# Substitutions in a minibinder against ribosomal protein uS5

Target, small ribosomal subunit protein uS5 from Pelodictyon phaeoclathratiforme: MAKTSAKNIRPGELNLKEKLVHINRTAKVVKGGKRFGFNAIVVVGDKEGHVGYGLGKANEVQDAIAKGIEDGKKNVIKVPIVKGTIPHQIVAKFGSAKVMMKPATPGTGLIAGGAVRAVLEMAGIHDILTKSLGSSNPHNVVKAAIKGLQSISDAYDVGERRSKSLKEVFES

Starting binder, 63 residues: MSFELEKYPGSIKEIIAAVKFAEEIAKEEGLPEMSNEEFHKILKEFLKNKGYYKKYMKRLEKQ

Predicted starting complex, target first:
């Protein structure tokens, strides 16, 4: 499976920005009362076709966010963006989350709910139509969006290689 | 929380400060727990006024 190492993206070559998608305060009951911690969902991206997400857990909020950023930088994917949008429609699923993403013409804008919007913005997509068709859980929605964009990237790369090979055979 | 950030945008530094401020409020009031609704309300109010971040950071420097 080519989730993290398949991209071989060097973080120092990308101008990655970060966006906090969700922060959740957690509590657990221990002797002497309650203890609090934080879960953070962070999206990272360069707004030029590279996006990832990460999860962080820690007792202090800054540590949870930092862990989320580090995790996201390890999981950056490249998304094929054509004229500010994606090349074709997809319905992406993860757990109970189901996200439909449709290409849109210039000027349409980024039509998405908060978690999906963060992913698409950080990927650099300017025009797209989306609809959440299932669970609104932020973690599952972000995973679904990323999975959908990865599947588009994989299919697009295969088609581009085939077109180039035909050119090399017939136009060399 | 994503909708709050879009409507009341804040940098990661500002959000960290807002969370720490909310934790201080919960501690000062002696409340054993603060609901997530109350927690998010404090975050929203803190981020809504861009001057609060500067005042909070200035206060921390004196400590």

The site spanned target strands carrying Leu20 to Arg25 and Phe38, and a helix carrying Val61, Gln62 and Ile65. The binder's first helix lay across this largely hydrophobic surface. Its N-terminal loop reached target Leu20, while its middle loop and second helix met target Arg25.

All structures and binding effects here were computed, and none was tested experimentally. Each trial applied script-chosen substitutions to the running best and was compared with it.

## Trial 1: Leu5Val/Glu6Thr/Ser35Pro

Binder Leu5 rested against target Leu20, Glu6 formed a salt bridge with target Arg117, and Ser35 grazed target Arg25. Introducing these substitutions increased predicted affinity, and the variant became the running best.

Val5 contacted target Leu20 through Ile23, and Thr6 met target Val21 and Gly114. Backbone hydrogen bonds now joined binder Val5 and Phe3 to target Val21 and Ile23, respectively. This strand-like pairing probably helped, though no single substitution could be credited.

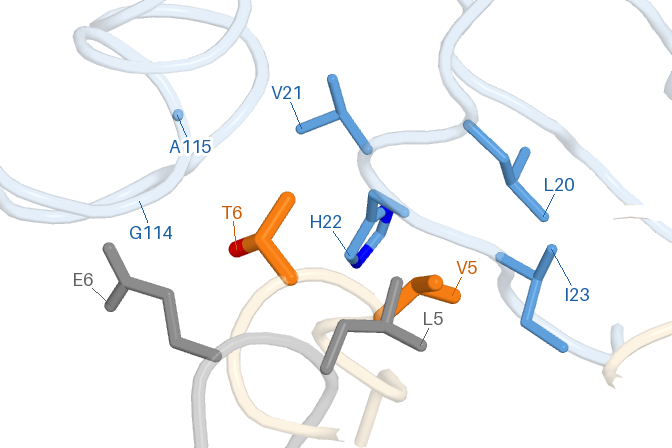
Leu5Val/Glu6Thr near target Leu20 to Ile23 and Gly114, with the old binder laid onto the new pose, old side chains gray, new ones orange and target residues blue. In every panel, a dashed line is a polar contact in that particular model; the text follows the consensus of the predictions, so the two can differ.

## Trial 2: Ser2Gly/Glu33Asp

Binder Ser2 hydrogen-bonded to target His22 and touched target Asn24, while Glu33, in the middle loop, lay against target Lys34. It would seem that the pair left predicted affinity much higher, and both were carried forward.

Gly2 only brushed the target strand, and Asp33 still met target Lys34, so the contacts did not explain the gain. Glycine's flexibility may have eased the neighboring backbone pairing.

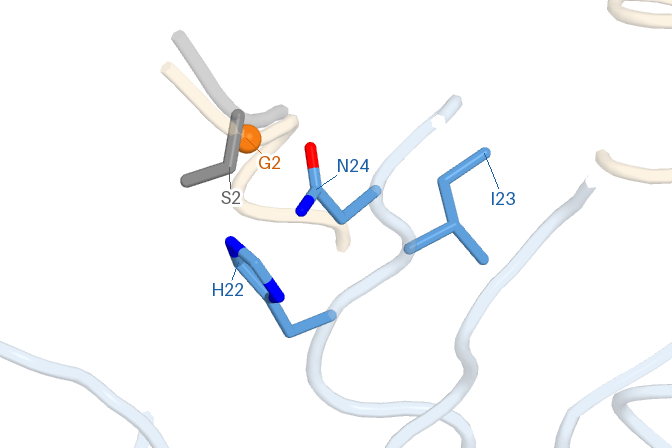
Ser2Gly beside target His22, Ile23 and Asn24.

## Trial 3: Ile15Leu/Val19Ile/Asn36Ser

In the binder's first helix, Ile15 touched target Leu20, and Val19 touched target Phe38 and Val61. Asn36, in the second, hydrogen-bonded to the backbone and side chain of target Arg25. The prediction for this set: it seemed to hurt binding badly.

Ile19 additionally reached target Ile23 and Leu15 kept its contact, but binder Ile12 and Ile16 lost target Leu20 and Val61, respectively. Ser36 held only the backbone of target Arg25. The reshaped side chains may have unseated the helix.

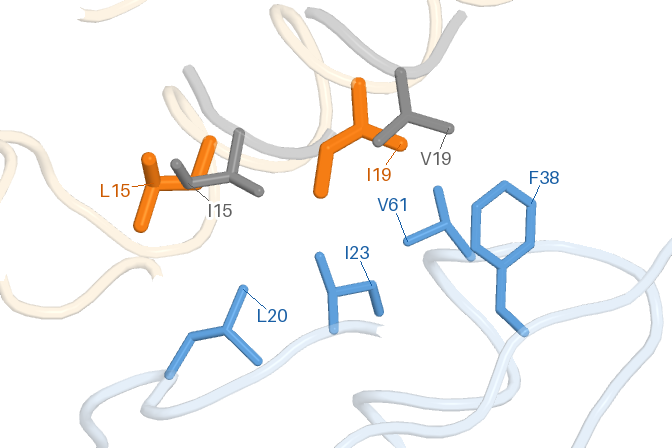
Ile15Leu/Val19Ile with target Leu20, Ile23, Phe38 and Val61.

## Trial 4: Met1Gln/Phe3Leu

Binder Met1 grazed target Asn24, and Phe3 both paired with the backbone of target Ile23 and leaned against that residue. Introducing the two substitutions decreased modeled affinity.

Leu3 kept the pairing but lost the packing, and binder Val5 lost contact with target His22 and Ile23. New hydrogen bonds, including one from the Gln1 backbone to target His22, apparently did not compensate for a looser loop.

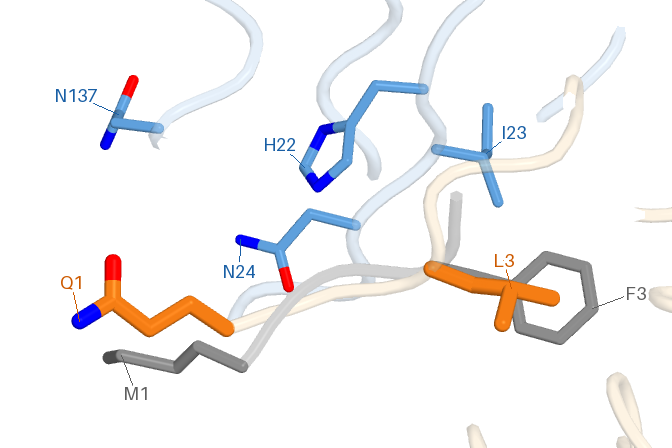
Met1Gln/Phe3Leu near target His22, Ile23 and Asn24.

## Trial 5: Ile15Trp/Lys20Gly/Pro32Ile

Binder Ile15 touched target Leu20, and Pro32 skimmed target Phe36. Binder Lys20 made a salt bridge to target Glu60 and a hydrogen bond to target Gln62. These changes appeared to leave computed affinity far lower.

Trp15 reached target Ile23 as well, while binder Phe3 lost its packing there, suggesting competition for space. Gly20 made no lasting contact and may have destabilized the first helix. Ile32 remained peripheral.

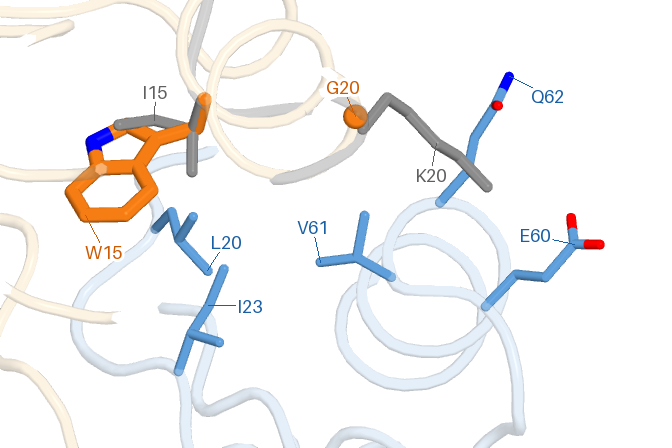
Ile15Trp/Lys20Gly with target Leu20, Ile23, Glu60 and Gln62.

## Trial 6: Phe3Gln/Met34Glu

Binder Phe3 lay along target Ile23, and the backbone of binder Met34 hydrogen-bonded to target Arg25. The modeled verdict: the pair seemed very harmful to binding.

The variant could not be placed reliably, leaving its contacts unknown. Replacing two hydrophobic side chains with polar ones may have weakened the interface or the binder's own fold.

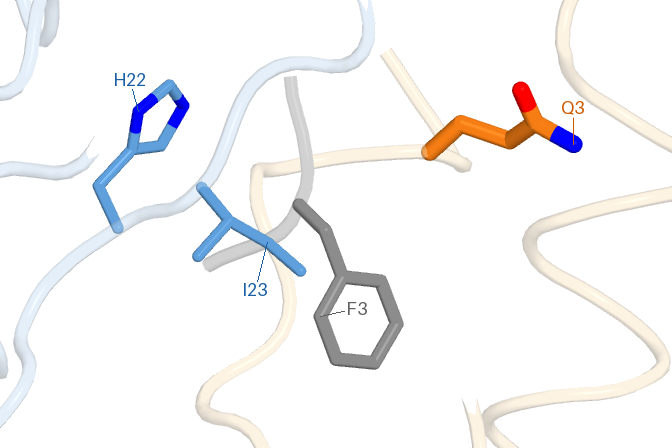
Phe3Gln near target His22 and Ile23, with the variant laid onto the earlier pose.

## Trial 7: Phe3Leu/Lys20His/Pro32Lys

Binder Phe3 contacted target Ile23, Lys20 engaged target Glu60 and Gln62, and Pro32 grazed target Phe36. Introducing this trio sharply decreased predicted affinity.

Leu3 again kept only its backbone pairing, and binder Val5 and Ile12 lost some packing. His20 and Lys32 made only glancing contacts. The resemblance to trial 4 suggested that the N-terminal loop was partly responsible.

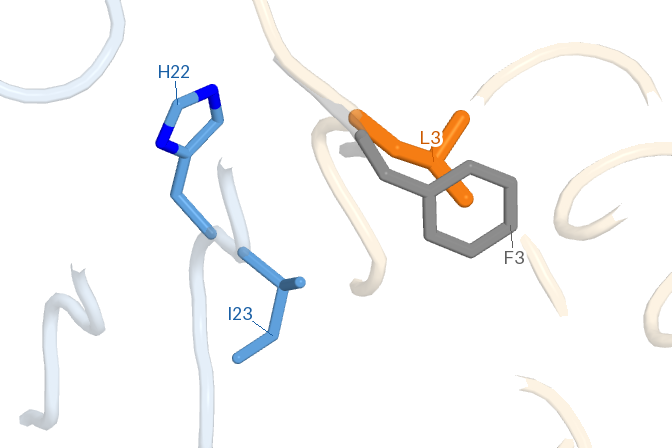
Phe3Leu beside target His22 and Ile23.

## Trial 8: Phe3Lys/Val19Ala/Met34Arg

Binder Phe3 met target Ile23, Val19 sat against target Phe38 and Val61, and the Met34 backbone bonded to target Arg25. It would seem that the substitutions left expected affinity much lower.

No dependable pose emerged. Alanine would fill less of the hydrophobic patch, and the added positive charges might be unwelcome near a strand bearing target Arg25.

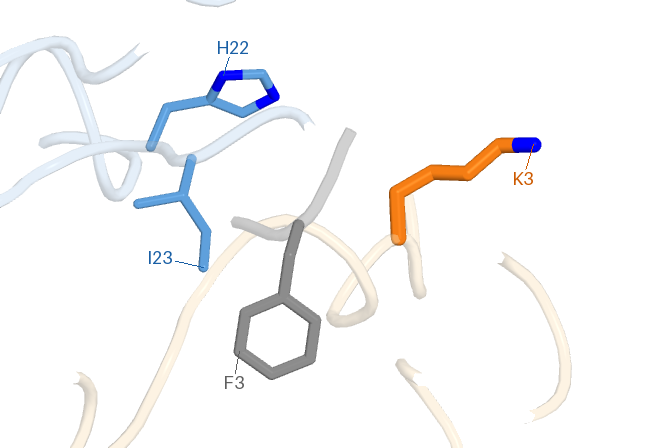
Phe3Lys near target His22 and Ile23, with the variant superimposed on the earlier pose.

## Trial 9: Phe3Leu/Glu4Arg/Glu23Gln

Binder Phe3 and Glu23 rested on target Ile23 and Phe38, respectively, while Glu4 brushed target Val21, His22 and Pro138. In the prediction, this combination seemed to hurt binding greatly.

Arg4 hydrogen-bonded to target Ser136, and this time Leu3 retained the packing on target Ile23. However, Gln23 scarcely reached target Phe38, and binder Lys20 lost its links to target Glu60 and Gln62. Some of the cost may therefore have arisen along the first helix.

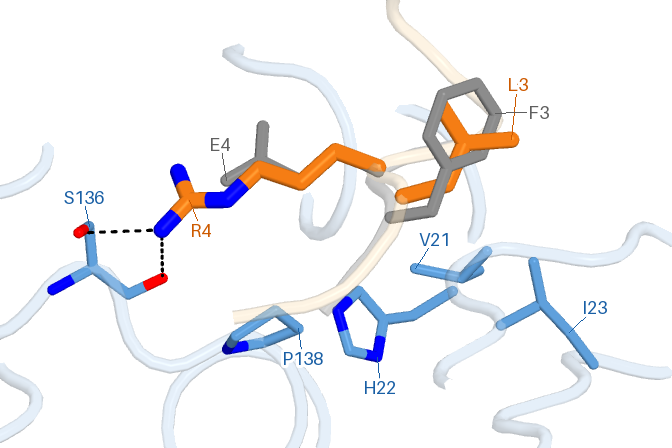
Phe3Leu/Glu4Arg with target Val21 to Ile23, Ser136 and Pro138.

## Trial 10: Phe3Leu/Lys20His/Asp33Phe/Asn36Asp

Binder Phe3 contacted target Ile23, Lys20 engaged target Glu60 and Gln62, Asp33 touched target Lys34, and Asn36 held target Arg25. Introducing all four substitutions greatly decreased computed affinity.

Phe33 spread across target Lys34 and Phe36, and His20 bonded only to target Gln62. Asp36 formed a salt bridge with target Arg25 but gave up the bond to its backbone. Binder Leu3, Val5 and Ile12 lost packing as in trial 7, which probably outweighed any gains.

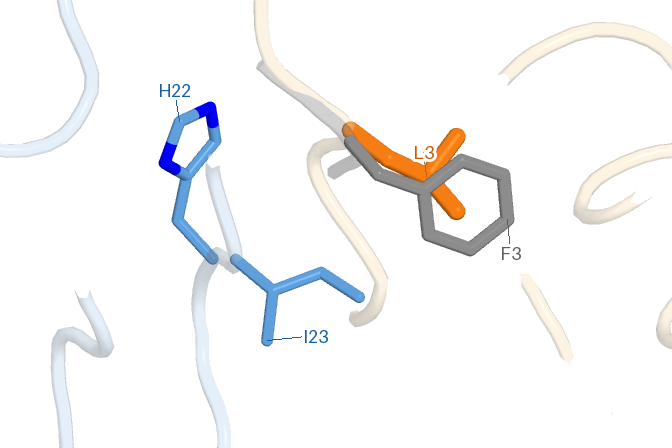
Phe3Leu next to target His22 and Ile23.

## Trial 11: Gly2Gln/Ile15Val/Ile16Met/Phe39Arg

Binder Gly2 skimmed the target strand, and Ile15 touched target Leu20. Binder Ile16 sat on target Val61, Gln62 and Ile65, and Phe39 on target Arg25 and Phe38. The computed assessment: the set seemed to damage binding severely.

The binder's placement was too uncertain to read contacts. An arginine beside target Arg25 could have caused repulsion, but the other substitutions may also have mattered.

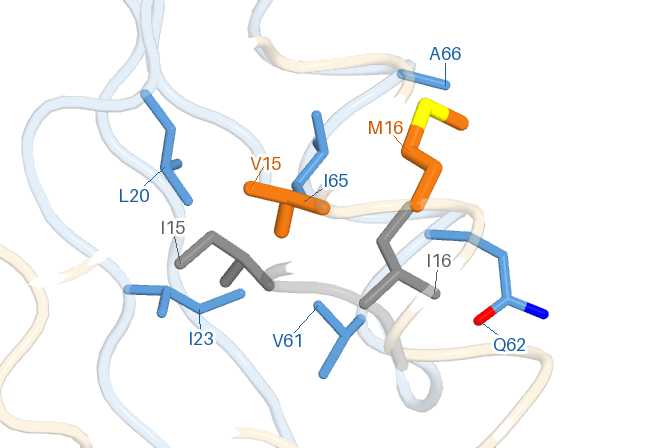
Ile15Val/Ile16Met with target Leu20, Val61, Gln62 and Ile65.

## Trial 12: Met1Gln/Glu4Asp/Lys20His/His40Phe

Binder Met1 and Glu4 lightly touched the target strand, and Lys20 engaged target Glu60 and Gln62. His40, in the binder's second helix, had no consistent target partner. These substitutions appeared to leave predicted affinity higher, and all four entered the running best.

Phe40 settled against target Asn24, the Gln1 backbone bonded to target His22, and Asp4 stayed marginal. His20 kept the hydrogen bond to target Gln62 without the salt bridge. The added aromatic contact was a plausible contributor, though it was never tested alone.

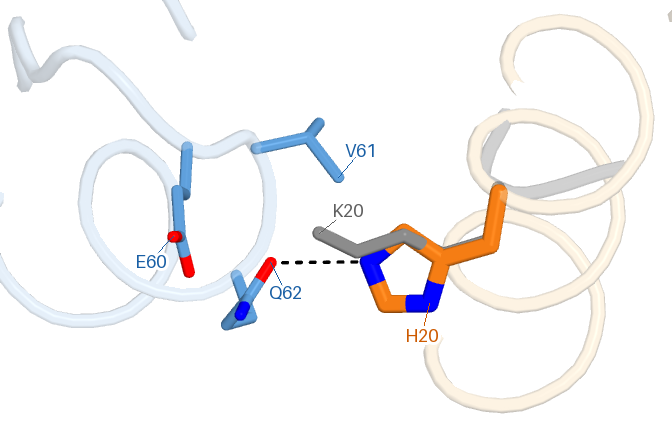
Lys20His beside target Glu60, Val61 and Gln62.

## Trial 13: Phe3Ile/Asn36Asp/Glu61Ala

Binder Phe3 lay on target Ile23 and Asn36 bonded to target Arg25, while Glu61, in the third helix, made no regular target contact. Introducing these changes decreased modeled affinity.

Ile3 retained only the backbone pairing, and Ala61 stayed out of the interface. Asp36 again traded asparagine's hydrogen bonds for a salt bridge. Aspartate lacks an amide donor for the target backbone, so either that loss or the missing ring could explain the decline.

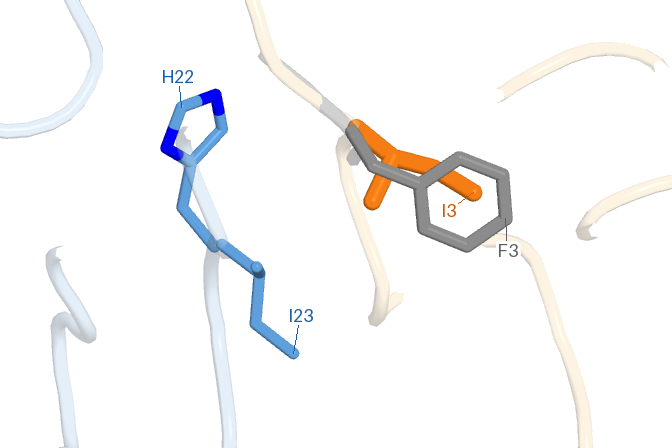
Phe3Ile beside target His22 and Ile23.

## Trial 14: Asp4Gln/Ile12Glu/Ile16Glu/Phe39Tyr

Binder Ile12 and Ile16 together covered target Leu20, Val61, Gln62 and Ile65. Binder Asp4 grazed target Val21 and His22, and Phe39 met target Arg25 and Phe38. It would seem that this set left predicted affinity far lower.

Modeling gave no trustworthy arrangement of the complex. A likely cause was the cost of burying two charged glutamates against a mostly hydrophobic surface.

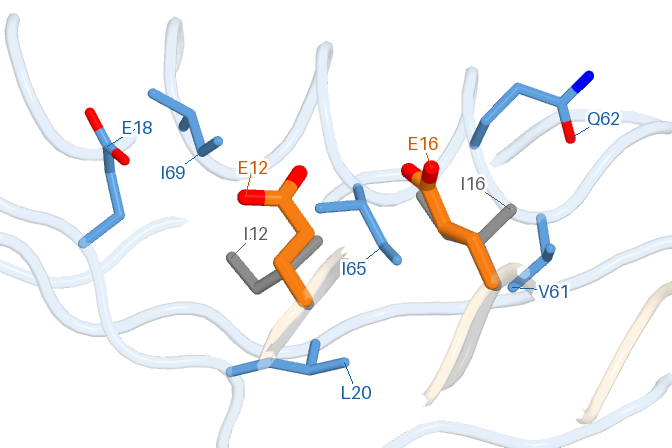
Ile12Glu/Ile16Glu near target Leu20, Val61, Gln62 and Ile65, with the variant laid onto the earlier pose.

## Trial 15: Gly2Ser/His20Lys/Asp33Glu

These substitutions restored three starting residues. Binder Gly2 brushed the target strand, His20 bonded to target Gln62, and Asp33 touched target Lys34 and bonded to its backbone. The prediction for the reversal: it seemed to hurt binding considerably.

Ser2 contacted target His22 and Asn24, Lys20 regained the salt bridge to target Glu60, and Glu33 preserved aspartate's interactions. The contacts thus offered no explanation, but the result agreed with trial 2 in favoring Gly2 and Asp33 as a pair.

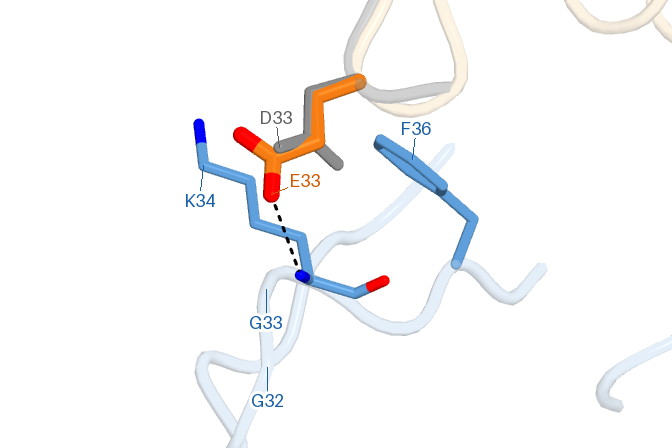
Asp33Glu with target Gly32, Gly33, Lys34 and Phe36.

## Trial 16: Asp4Lys/Ile15Met/Phe39Tyr

Binder Asp4 skimmed target Val21 and His22, Ile15 touched target Leu20, and Phe39 lay against target Arg25 and Phe38. Introducing the three substitutions decreased expected affinity.

Lys4 remained peripheral, and Met15 additionally reached target Ile23. Tyr39 lost target Phe38, while binder Phe40 shifted from target Asn24 to Arg25. The added hydroxyl may have disturbed the seating of the second helix.

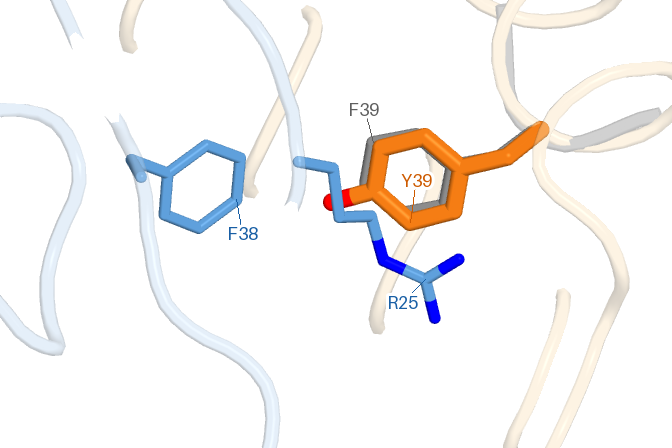
Phe39Tyr beside target Arg25 and Phe38.

## The final design and what the target wants

The best design came from trial 12 and combined its substitutions with those of trials 1 and 2. Its predicted binding was far better than that of the starting binder.

Final sequence: QGFDVTKYPGSIKEIIAAVHFAEEIAKEEGLPDMPNEEFFKILKEFLKNKGYYKKYMKRLEKQ

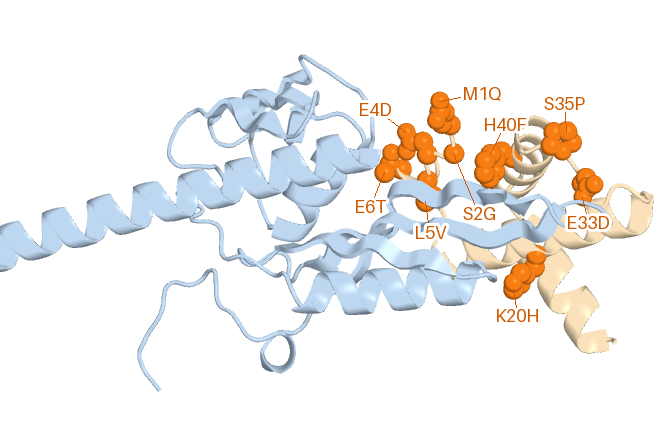
The final complex, with the target pale blue, the binder pale orange and side chains that differ from the start as orange spheres.

The predictions favored an N-terminal binder loop paired with the backbone of target Val21 and Ile23, carrying aromatic Phe3 and beta-branched Val5 and Thr6. Every variant lacking Phe3 fared worse, although each carried other changes. Binder Gly2 and Asp33 were favored together, for reasons the contacts did not reveal.

On the binder's first helix, the models favored aliphatic Ile12, Ile15, Ile16 and Val19 over target Leu20, Phe38, Val61 and Ile65. Binder position 20 suited a hydrogen-bonding partner for target Gln62, and its salt bridge appeared dispensable. Around target Asn24, Arg25 and Phe38, the preferred binder offered the Met34 backbone, the Asn36 amide and the rings of Phe39 and Phe40.

With the caution that substitutions were always tried in groups, the predictions argued against placing charges at the binder's hydrophobic positions, reshaping its first helix's aliphatic side chains, or giving up close packing for extra polar contacts.